# Nanobody design against Sphingomonas acylphosphatase

The target is acylphosphatase from Sphingomonas.

Target sequence: MMVRETSGQIMRFVVAIKRGLRGQGVEATRAGQVPGVTLVGDANPDRVIVDATDEAVTELRRRFGAFMHVEPMIGHSTL

Starting nanobody, numbered sequentially like the target: EVQLVESGGGLVQPGGSLRLSCTTSTSLSIFSIMGWYRQAPGKQRELVASIIGEDYAKYADSMKGRFTISRDNARNTVFLEMNNLTTEDTAVYYCNAKEVDDDDDERDYWGQGTQVTVSS

Structure prediction before any mutation:
Amino acid sequence: MMVRETSGQIMRFVVAIKRGLRGQGVEATRAGQVPGVTLVGDANPDRVIVDATDEAVTELRRRFGAFMHVEPMIGHSTL
Amino acid sequence: EVQLVESGGGLVQPGGSLRLSCTTSTSLSIFSIMGWYRQAPGKQRELVASIIGEDYAKYADSMKGRFTISRDNARNTVFLEMNNLTTEDTAVYYCNAKEVDDDDDERDYWGQGTQVTVSS
Repeated sequence: MMVRETSGQIMRFVVAIKRGLRGQGVEATRAGQVPGVTLVGDANPDRVIVDATDEAVTELRRRFGAFMHVEPMIGHSTL
Repeated sequence: EVQLVESGGGLVQPGGSLRLSCTTSTSLSIFSIMGWYRQAPGKQRELVASIIGEDYAKYADSMKGRFTISRDNARNTVFLEMNNLTTEDTAVYYCNAKEVDDDDDERDYWGQGTQVTVSS
């Protein structure tokens, strides 16, 4: 029996520029350029909240992970 | 171990152009910042250009408009295109890569340098 493919569950993440790289013109809002990533709420150039599917998070980390932190907000979102 | 190897230096006439290459032994994707520094005889090492990720390039003011940093992830290579060179650009040029981990700790890697000489 085949299990259905991952449905692309949307989860919430914090995306933040790594501390030593802030103020150098990189903007965390660029995370929204990745298909499947949606910026949530007010954003600043160093830190955004996003909703993303599993596939989008993988691409976000591949593209930006060397200079951005990408951390799940699972515990925060359940409140 | 991470190794950076510069190439493309040499002798060029004033007004000429050179393209420096820095090939890494690892994927460029692990580096937060890559850059080029230079040191002329009797002077301190100075930043020429840096790039964060694929798109965020910065240049020392004196290099603006003449130099271009870029990267080719498939070849694990960072480039410095230098145009309209003058004798003041004569120096050893060094490739630098910085890795910033998830704890914000930094590691720096340096190449051994490539000589650029601008002379008639």

Every structure here, and every gain, loss or tie, is computed rather than measured.

## Leu28Ile + Tyr56Phe

How does the starting nanobody fare with Leu28Ile in CDR1 and Tyr56Phe in CDR2?

Result: The pair is predicted to be neutral. Neither side chain at position 28 makes lasting contact with the target. Phe56 still lies against the target's Gly25 and Val26, but loses tyrosine's packing and hydrogen bond with Arg30.

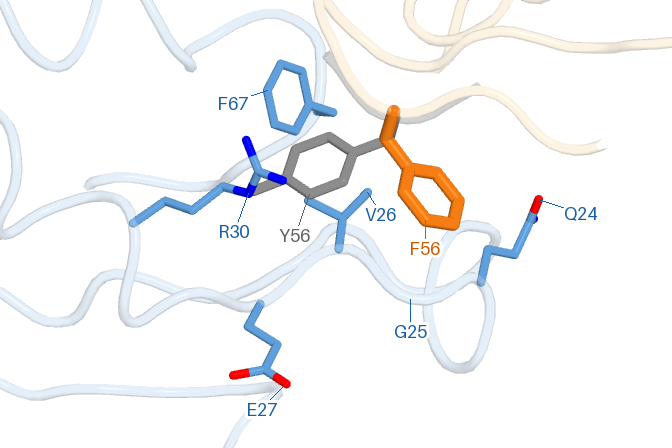
Tyr56Phe near target Gly25, Val26 and Arg30, with the old side chain gray, the new one orange and target residues blue. Here and below, any dashes link polar atoms that lie close in one sampled model; the discussion ignores those that don't recur across predictions.

## Tyr56Phe

What does Tyr56Phe do alone?

Result: It scores level with the starting design. The ring rests against the target's Gly25, Val26 and Arg30 without the hydrogen bond, suggesting that the hydroxyl is dispensable. Binder Asp55 also gains a salt bridge to target Arg63.

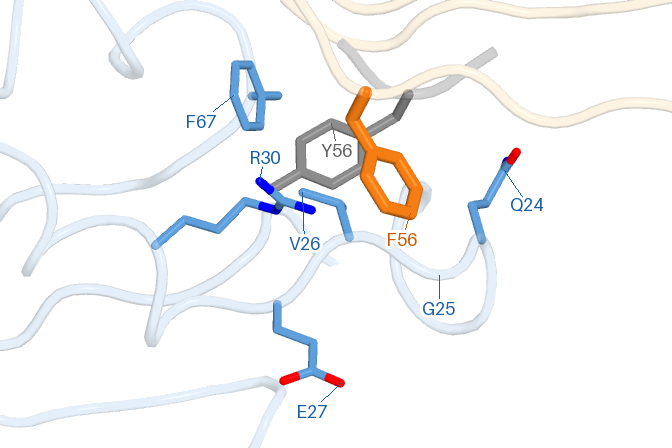
Tyr56Phe beside target Gly25, Val26 and Arg30.

## Asp102Ser + Asp104Asn

What happens when these CDR3 aspartates become uncharged?

Result: The mutant underperforms in silico, and its placement on the target is uncertain. Asp102 originally forms a salt bridge with target Lys18. Asp104 forms one with target Arg19 and hydrogen-bonds to that residue's backbone and to His69. Negative charge probably suits this basic patch, though the two changes cannot be separated here.

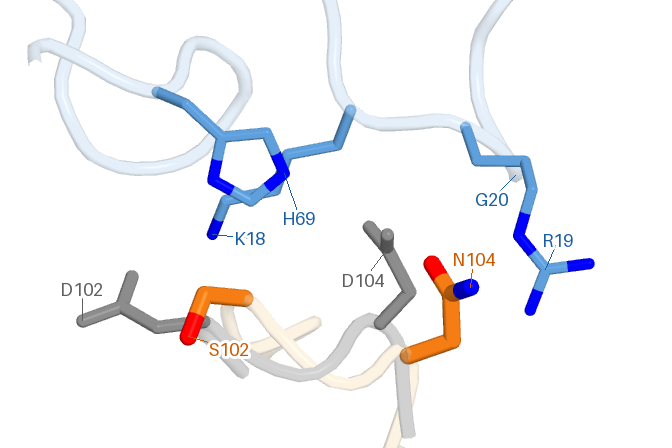
Asp102Ser and Asp104Asn near target Lys18, Arg19 and His69.

## Lys98Leu

Does leucine in place of Lys98 in CDR3 make a difference?

Result: The predicted effect is neutral. Lysine has no persistent target contact, and leucine only grazes the target's Leu21, apparently too little to matter.

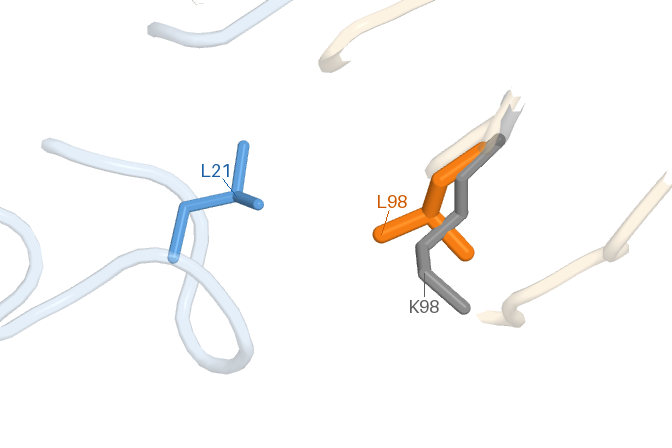
Lys98Leu beside target Leu21.

## Leu28Ile

How does Leu28Ile fare by itself?

Result: It ties with the starting design in silico. Neither isomer engages the target, so moving the side chain's branch point probably leaves the interface undisturbed.

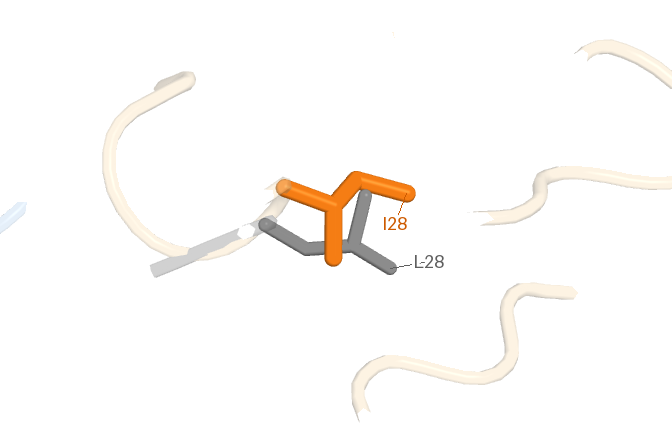
Leu28Ile, with no target residue close enough to draw.

## Ser32Gly

What follows from removing the side chain of Ser32 in CDR1?

Result: Ser32Gly is predicted to strengthen binding and becomes the best design so far. Serine presses against the target's Leu21 and hydrogen-bonds to the Ala66 backbone, whereas glycine only brushes Leu21, Ala66 and Phe67. These lighter contacts do not explain the gain, but glycine's small size or backbone freedom may let the loop settle more comfortably.

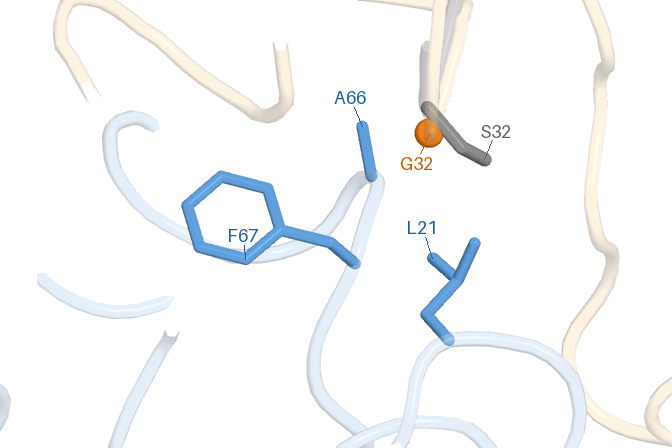
Ser32Gly near target Leu21, Ala66 and Phe67.

## Gly32Ser + Asp55Arg

How does restoring Ser32 combine with reversing the charge of Asp55 in CDR2?

Result: The mutant scores far below the best design so far and cannot be placed reliably. Asp55 pairs with the target's Arg30, so arginine would plausibly turn attraction into repulsion. Giving up Gly32 may also contribute.

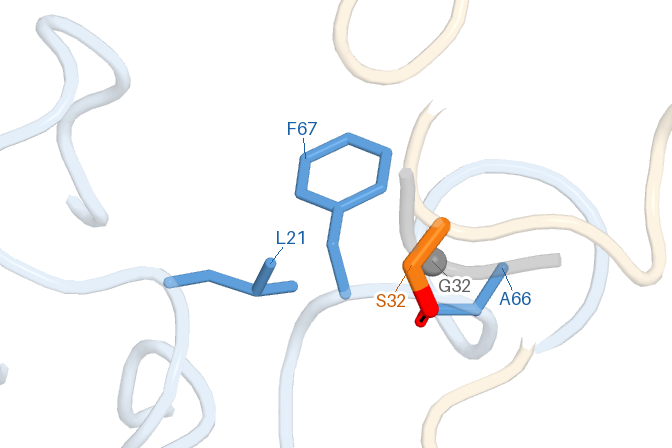
Gly32Ser near target Leu21, Ala66 and Phe67.

## Tyr56Phe + Asp103Asn

What do Tyr56Phe and the CDR3 change Asp103Asn do to the Gly32 design?

Result: Together they are predicted to be beneficial, and both are carried forward. Phe56 gives up tyrosine's contacts with target Arg30 and lies along Gln24, Gly25 and Val26. Position 103 makes no lasting contact either way. Tyr56Phe scores as neutral in the starting design, but neither change is isolated in this background, so the credit stays with the pair.

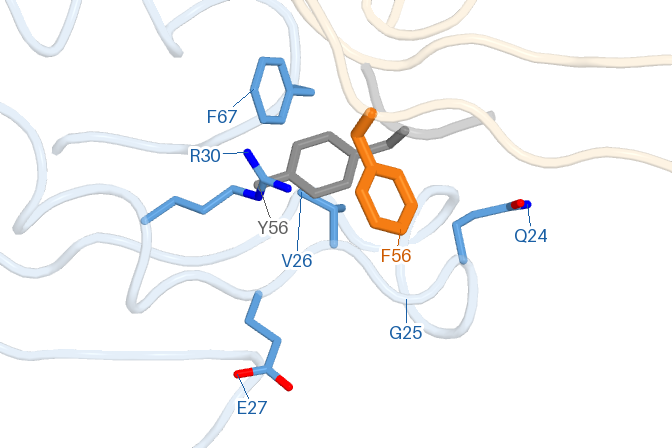
Tyr56Phe alongside target Gln24, Gly25, Val26 and Arg30.

## Phe31Gln + Val100Leu

What is the effect of Phe31Gln in CDR1 together with Val100Leu in CDR3?

Result: The pair is predicted to be strongly deleterious, leaving no dependable bound arrangement. Phe31 only skims the target's Ala66, while Val100 nestles against Lys18 and Leu21 and hydrogen-bonds to Lys18 through its own backbone. A larger leucine might crowd that fit, or losing the aromatic ring might reshape CDR1.

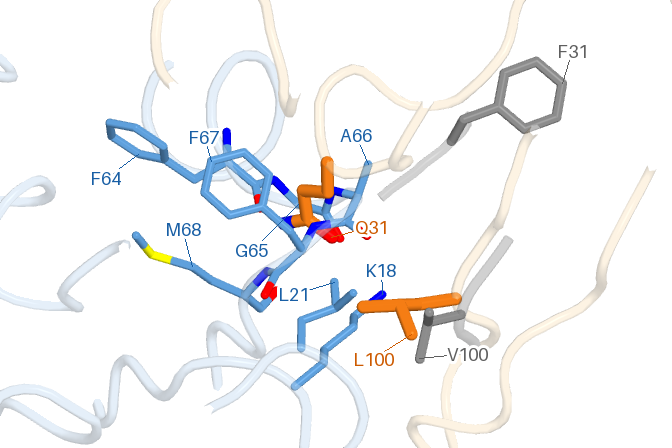
Phe31Gln and Val100Leu, laid onto the earlier design's pose, near target Lys18, Leu21 and Ala66.

## Gly32Ser

What happens if serine alone returns to position 32?

Result: Binding is predicted to weaken. Serine regains its contact with target Leu21 and its hydrogen bond to the Ala66 backbone, and binder Glu54 gains a salt bridge to target Arg62. However, binder Phe56 and Lys58 lose their packing with target Gln24. An added hydrogen bond need not mean a better overall fit.

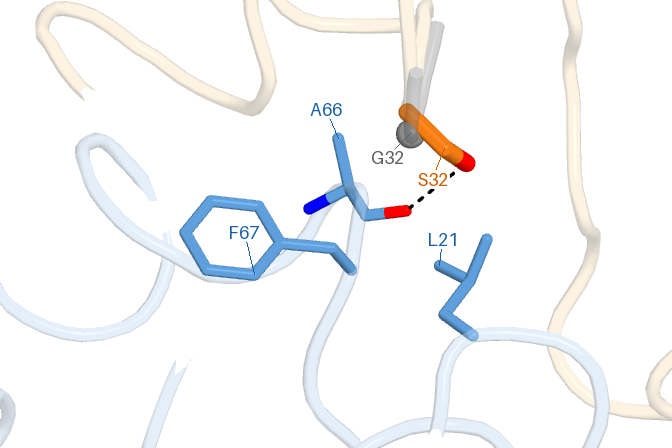
Gly32Ser beside target Leu21, Ala66 and Phe67.

## Gly32Phe

How does a large aromatic side chain fare at position 32?

Result: Gly32Phe underperforms badly in silico, and its position on the target is unresolved. Glycine sits close to the target's Leu21, Ala66 and Phe67, which are hydrophobic but may leave no room for a ring. The order of glycine, then serine, then phenylalanine fits a tight space.

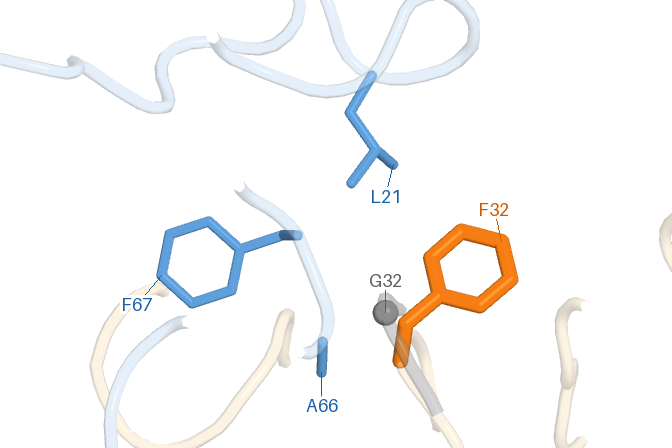
Gly32Phe near target Leu21, Ala66 and Phe67.

## Ala57Thr

What comes of replacing Ala57 in CDR2 with threonine?

Result: The mutant outperforms the best design so far in silico, and Thr57 is kept. Neither residue has a lasting target contact, so contacts offer no explanation. Threonine favors extended backbones and might steady the segment carrying binder Phe56.

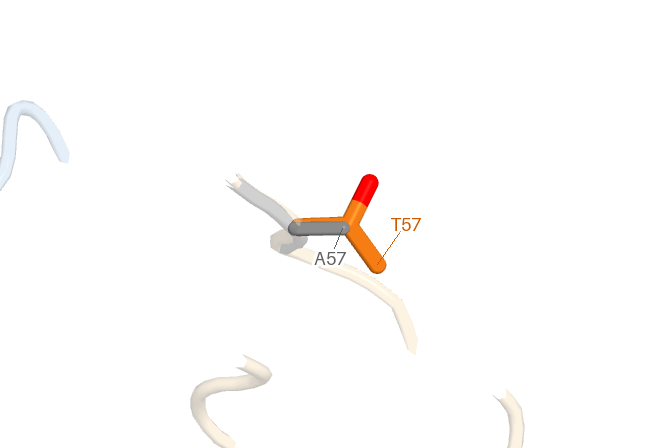
Ala57Thr, with no target residue close enough to draw.

## Gly32Ser

With Thr57 in place, how does Gly32Ser fare?

Result: It again scores below the glycine version, although serine recovers its contact with target Leu21 and its hydrogen bond to the Ala66 backbone. The predicted preference for glycine thus holds across several backgrounds.

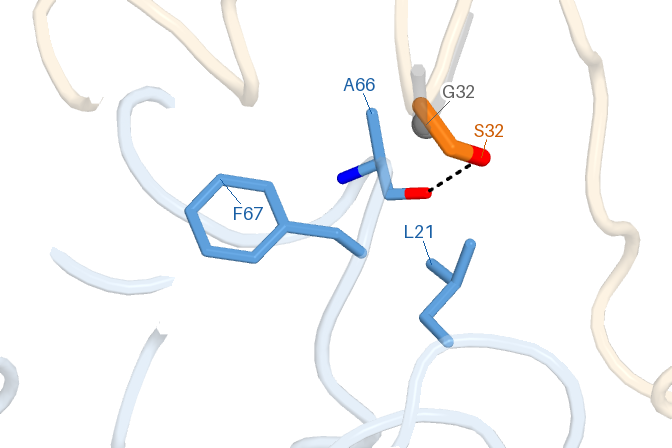
Gly32Ser next to target Leu21, Ala66 and Phe67.

## Glu106Leu

What does exchanging Glu106 in CDR3 for leucine do?

Result: It is predicted to weaken binding sharply. Glutamate only brushes the target's Gly20, and leucine only brushes Leu21. Elsewhere, binder Phe56 loses its packing with target Gln24 and Gly25, and binder Asp102 its salt bridge to Lys18, while binder Asp55 gains one to Arg63. Glu106 may help shape CDR3 or complement the target's nearby positive charge.

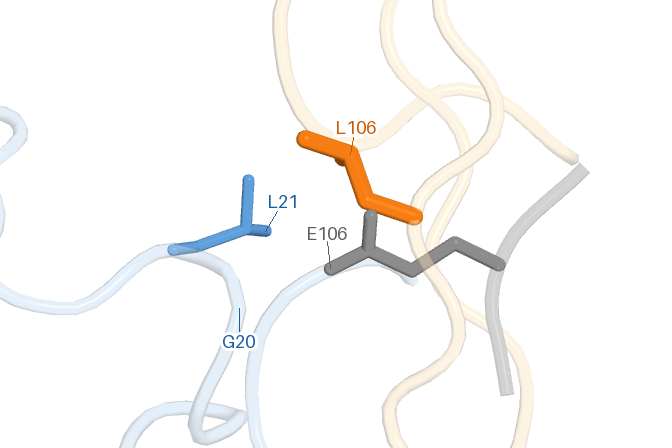
Glu106Leu near target Gly20 and Leu21.

## Glu99Leu

How does the same exchange fare at Glu99 in CDR3?

Result: Glu99Leu is predicted to be neutral and is not kept. Neither side chain holds a contact with the target. The value of an acidic residue in this loop seems to depend on where it sits.

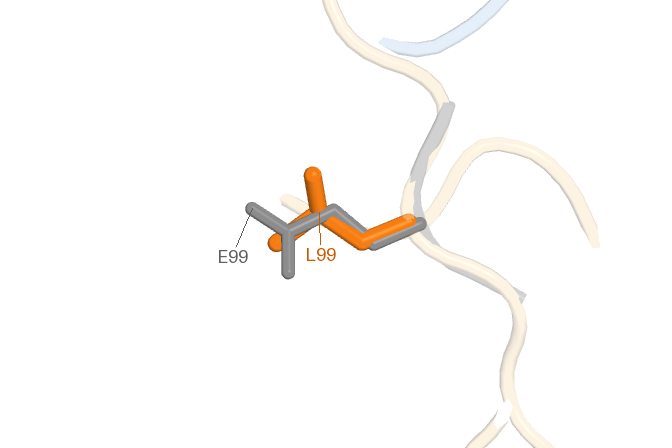
Glu99Leu, with no target residue close enough to draw.

## Ser29Met + Ile33Lys

What happens with two longer side chains in CDR1?

Result: The mutant scores above the best design so far and replaces it. Where Ser29 only grazes target Ala66, methionine lies against Arg63. Lys33 keeps isoleucine's contact with target Leu21 and adds a hydrogen bond to Gln24, plausibly because lysine combines a hydrocarbon stem with a charged tip. Binder Ile52 also gains contact with Leu21, while Phe56 loses Gln24. Neither change can be credited alone.

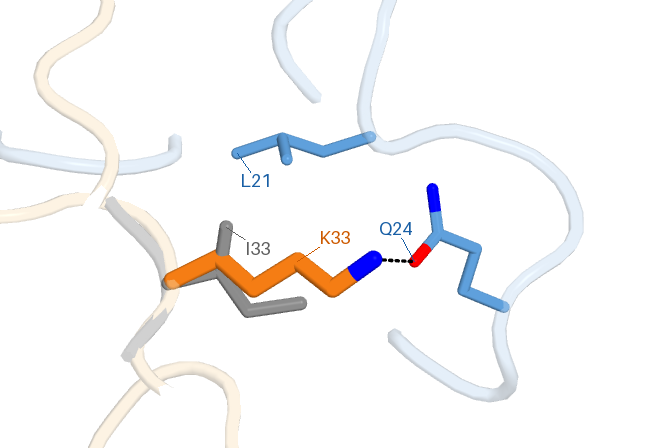
Ile33Lys beside target Leu21 and Gln24.

## Asp102Ser

What does Asp102Ser do while Asp104 stays in place?

Result: It scores about the same, so Asp102 stays. The salt bridge to target Lys18 gives way to a faint contact with His69, at no evident cost. This hints that Asp104 matters more in Asp102Ser + Asp104Asn, although the backgrounds differ and Asp104Asn is not tested alone.

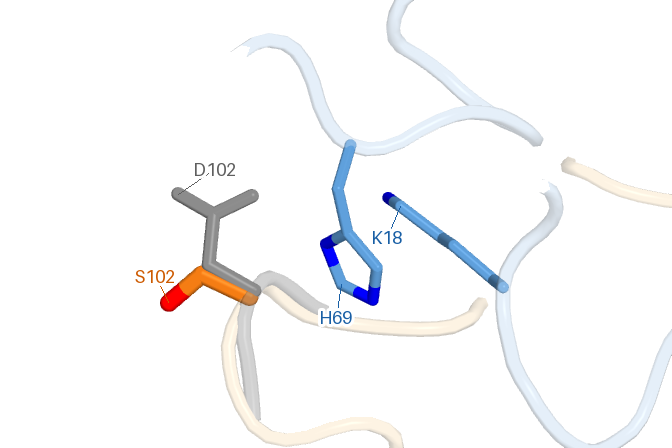
Asp102Ser near target Lys18 and His69.

## Gly53Asn + Phe56Met

How does CDR2 respond to asparagine at 53 and methionine at 56?

Result: The combination is predicted to be deleterious. Asn53 lies against target Phe64 and Phe67, where glycine only skims Phe67. Met56 retains the ring's contacts with target Gly25, Val26, Arg30 and Phe67. Binder Asp104 gains packing with His69, while Asp102 loses its salt bridge to Lys18. A polar amide may suit those aromatic neighbors poorly, or flexible methionine may fit less well than a ring.

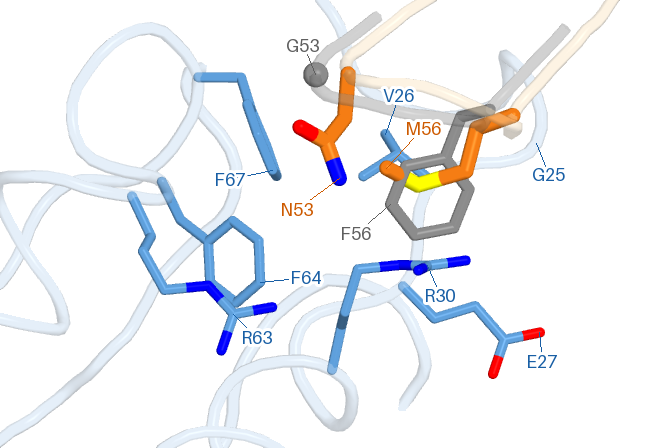
Gly53Asn and Phe56Met near target Gly25, Val26, Arg30, Phe64 and Phe67.

## Ile52Glu

What is the effect of glutamate in place of Ile52 in CDR2?

Result: The mutant scores far below the best design so far, with no trustworthy placement. Ile52 sits among the target's Leu21, Gln24, Val26 and Phe67. Burying a charge in this largely hydrophobic patch is probably costly.

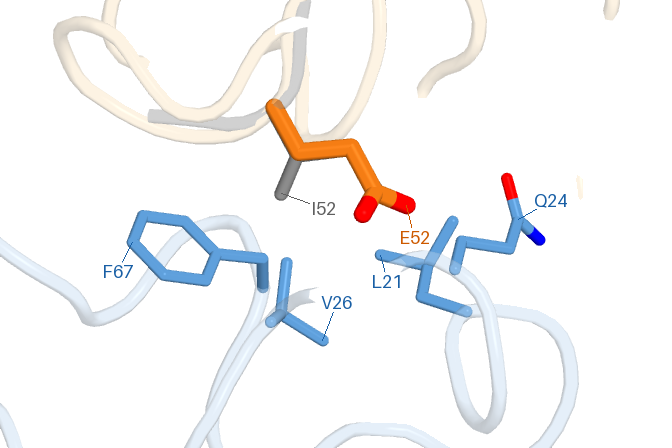
Ile52Glu, laid onto the earlier design's pose, near target Leu21, Gln24, Val26 and Phe67.

## The final design

The best design overall carries Ser29Met + Ser32Gly + Ile33Lys + Tyr56Phe + Ala57Thr + Asp103Asn. It far outperforms the starting nanobody in silico, and its interface is predicted with confidence.

Final sequence: EVQLVESGGGLVQPGGSLRLSCTTSTSLMIFGKMGWYRQAPGKQRELVASIIGEDFTKYADSMKGRFTISRDNARNTVFLEMNNLTTEDTAVYYCNAKEVDDNDDERDYWGQGTQVTVSS

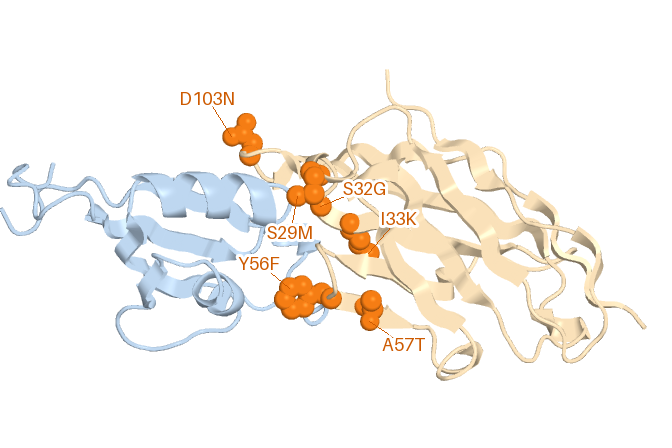
The final complex, with the target pale blue, the binder pale orange and side chains that differ from the start as orange spheres.

## What this target wants from a binder

The predictions favor hydrophobic side chains against the target's Leu21, Val26 and Phe67. Binder Ile52 sits centrally, with an aromatic ring at 56 beside it and Val100 against Leu21 and Lys18. Glycine is preferred at 32. Met29 and Lys33 are favored as a pair, reaching target Arg63 and Gln24, and Thr57 appears to help indirectly.

Around this patch, the models place acidic binder residues opposite basic target residues: Glu54 with Arg63, Asp55 with Arg30, Asp104 with Arg19, and the apparently replaceable Asp102 with Lys18. They also favor keeping Glu106, despite its slight contact.

The predictions argue against a negative charge at binder position 52, bulk at 32 and leucine at 106. Arginine at 55, neutralizing both 102 and 104, Phe31Gln + Val100Leu and Gly53Asn + Phe56Met also look unfavorable, though that evidence comes only from paired changes.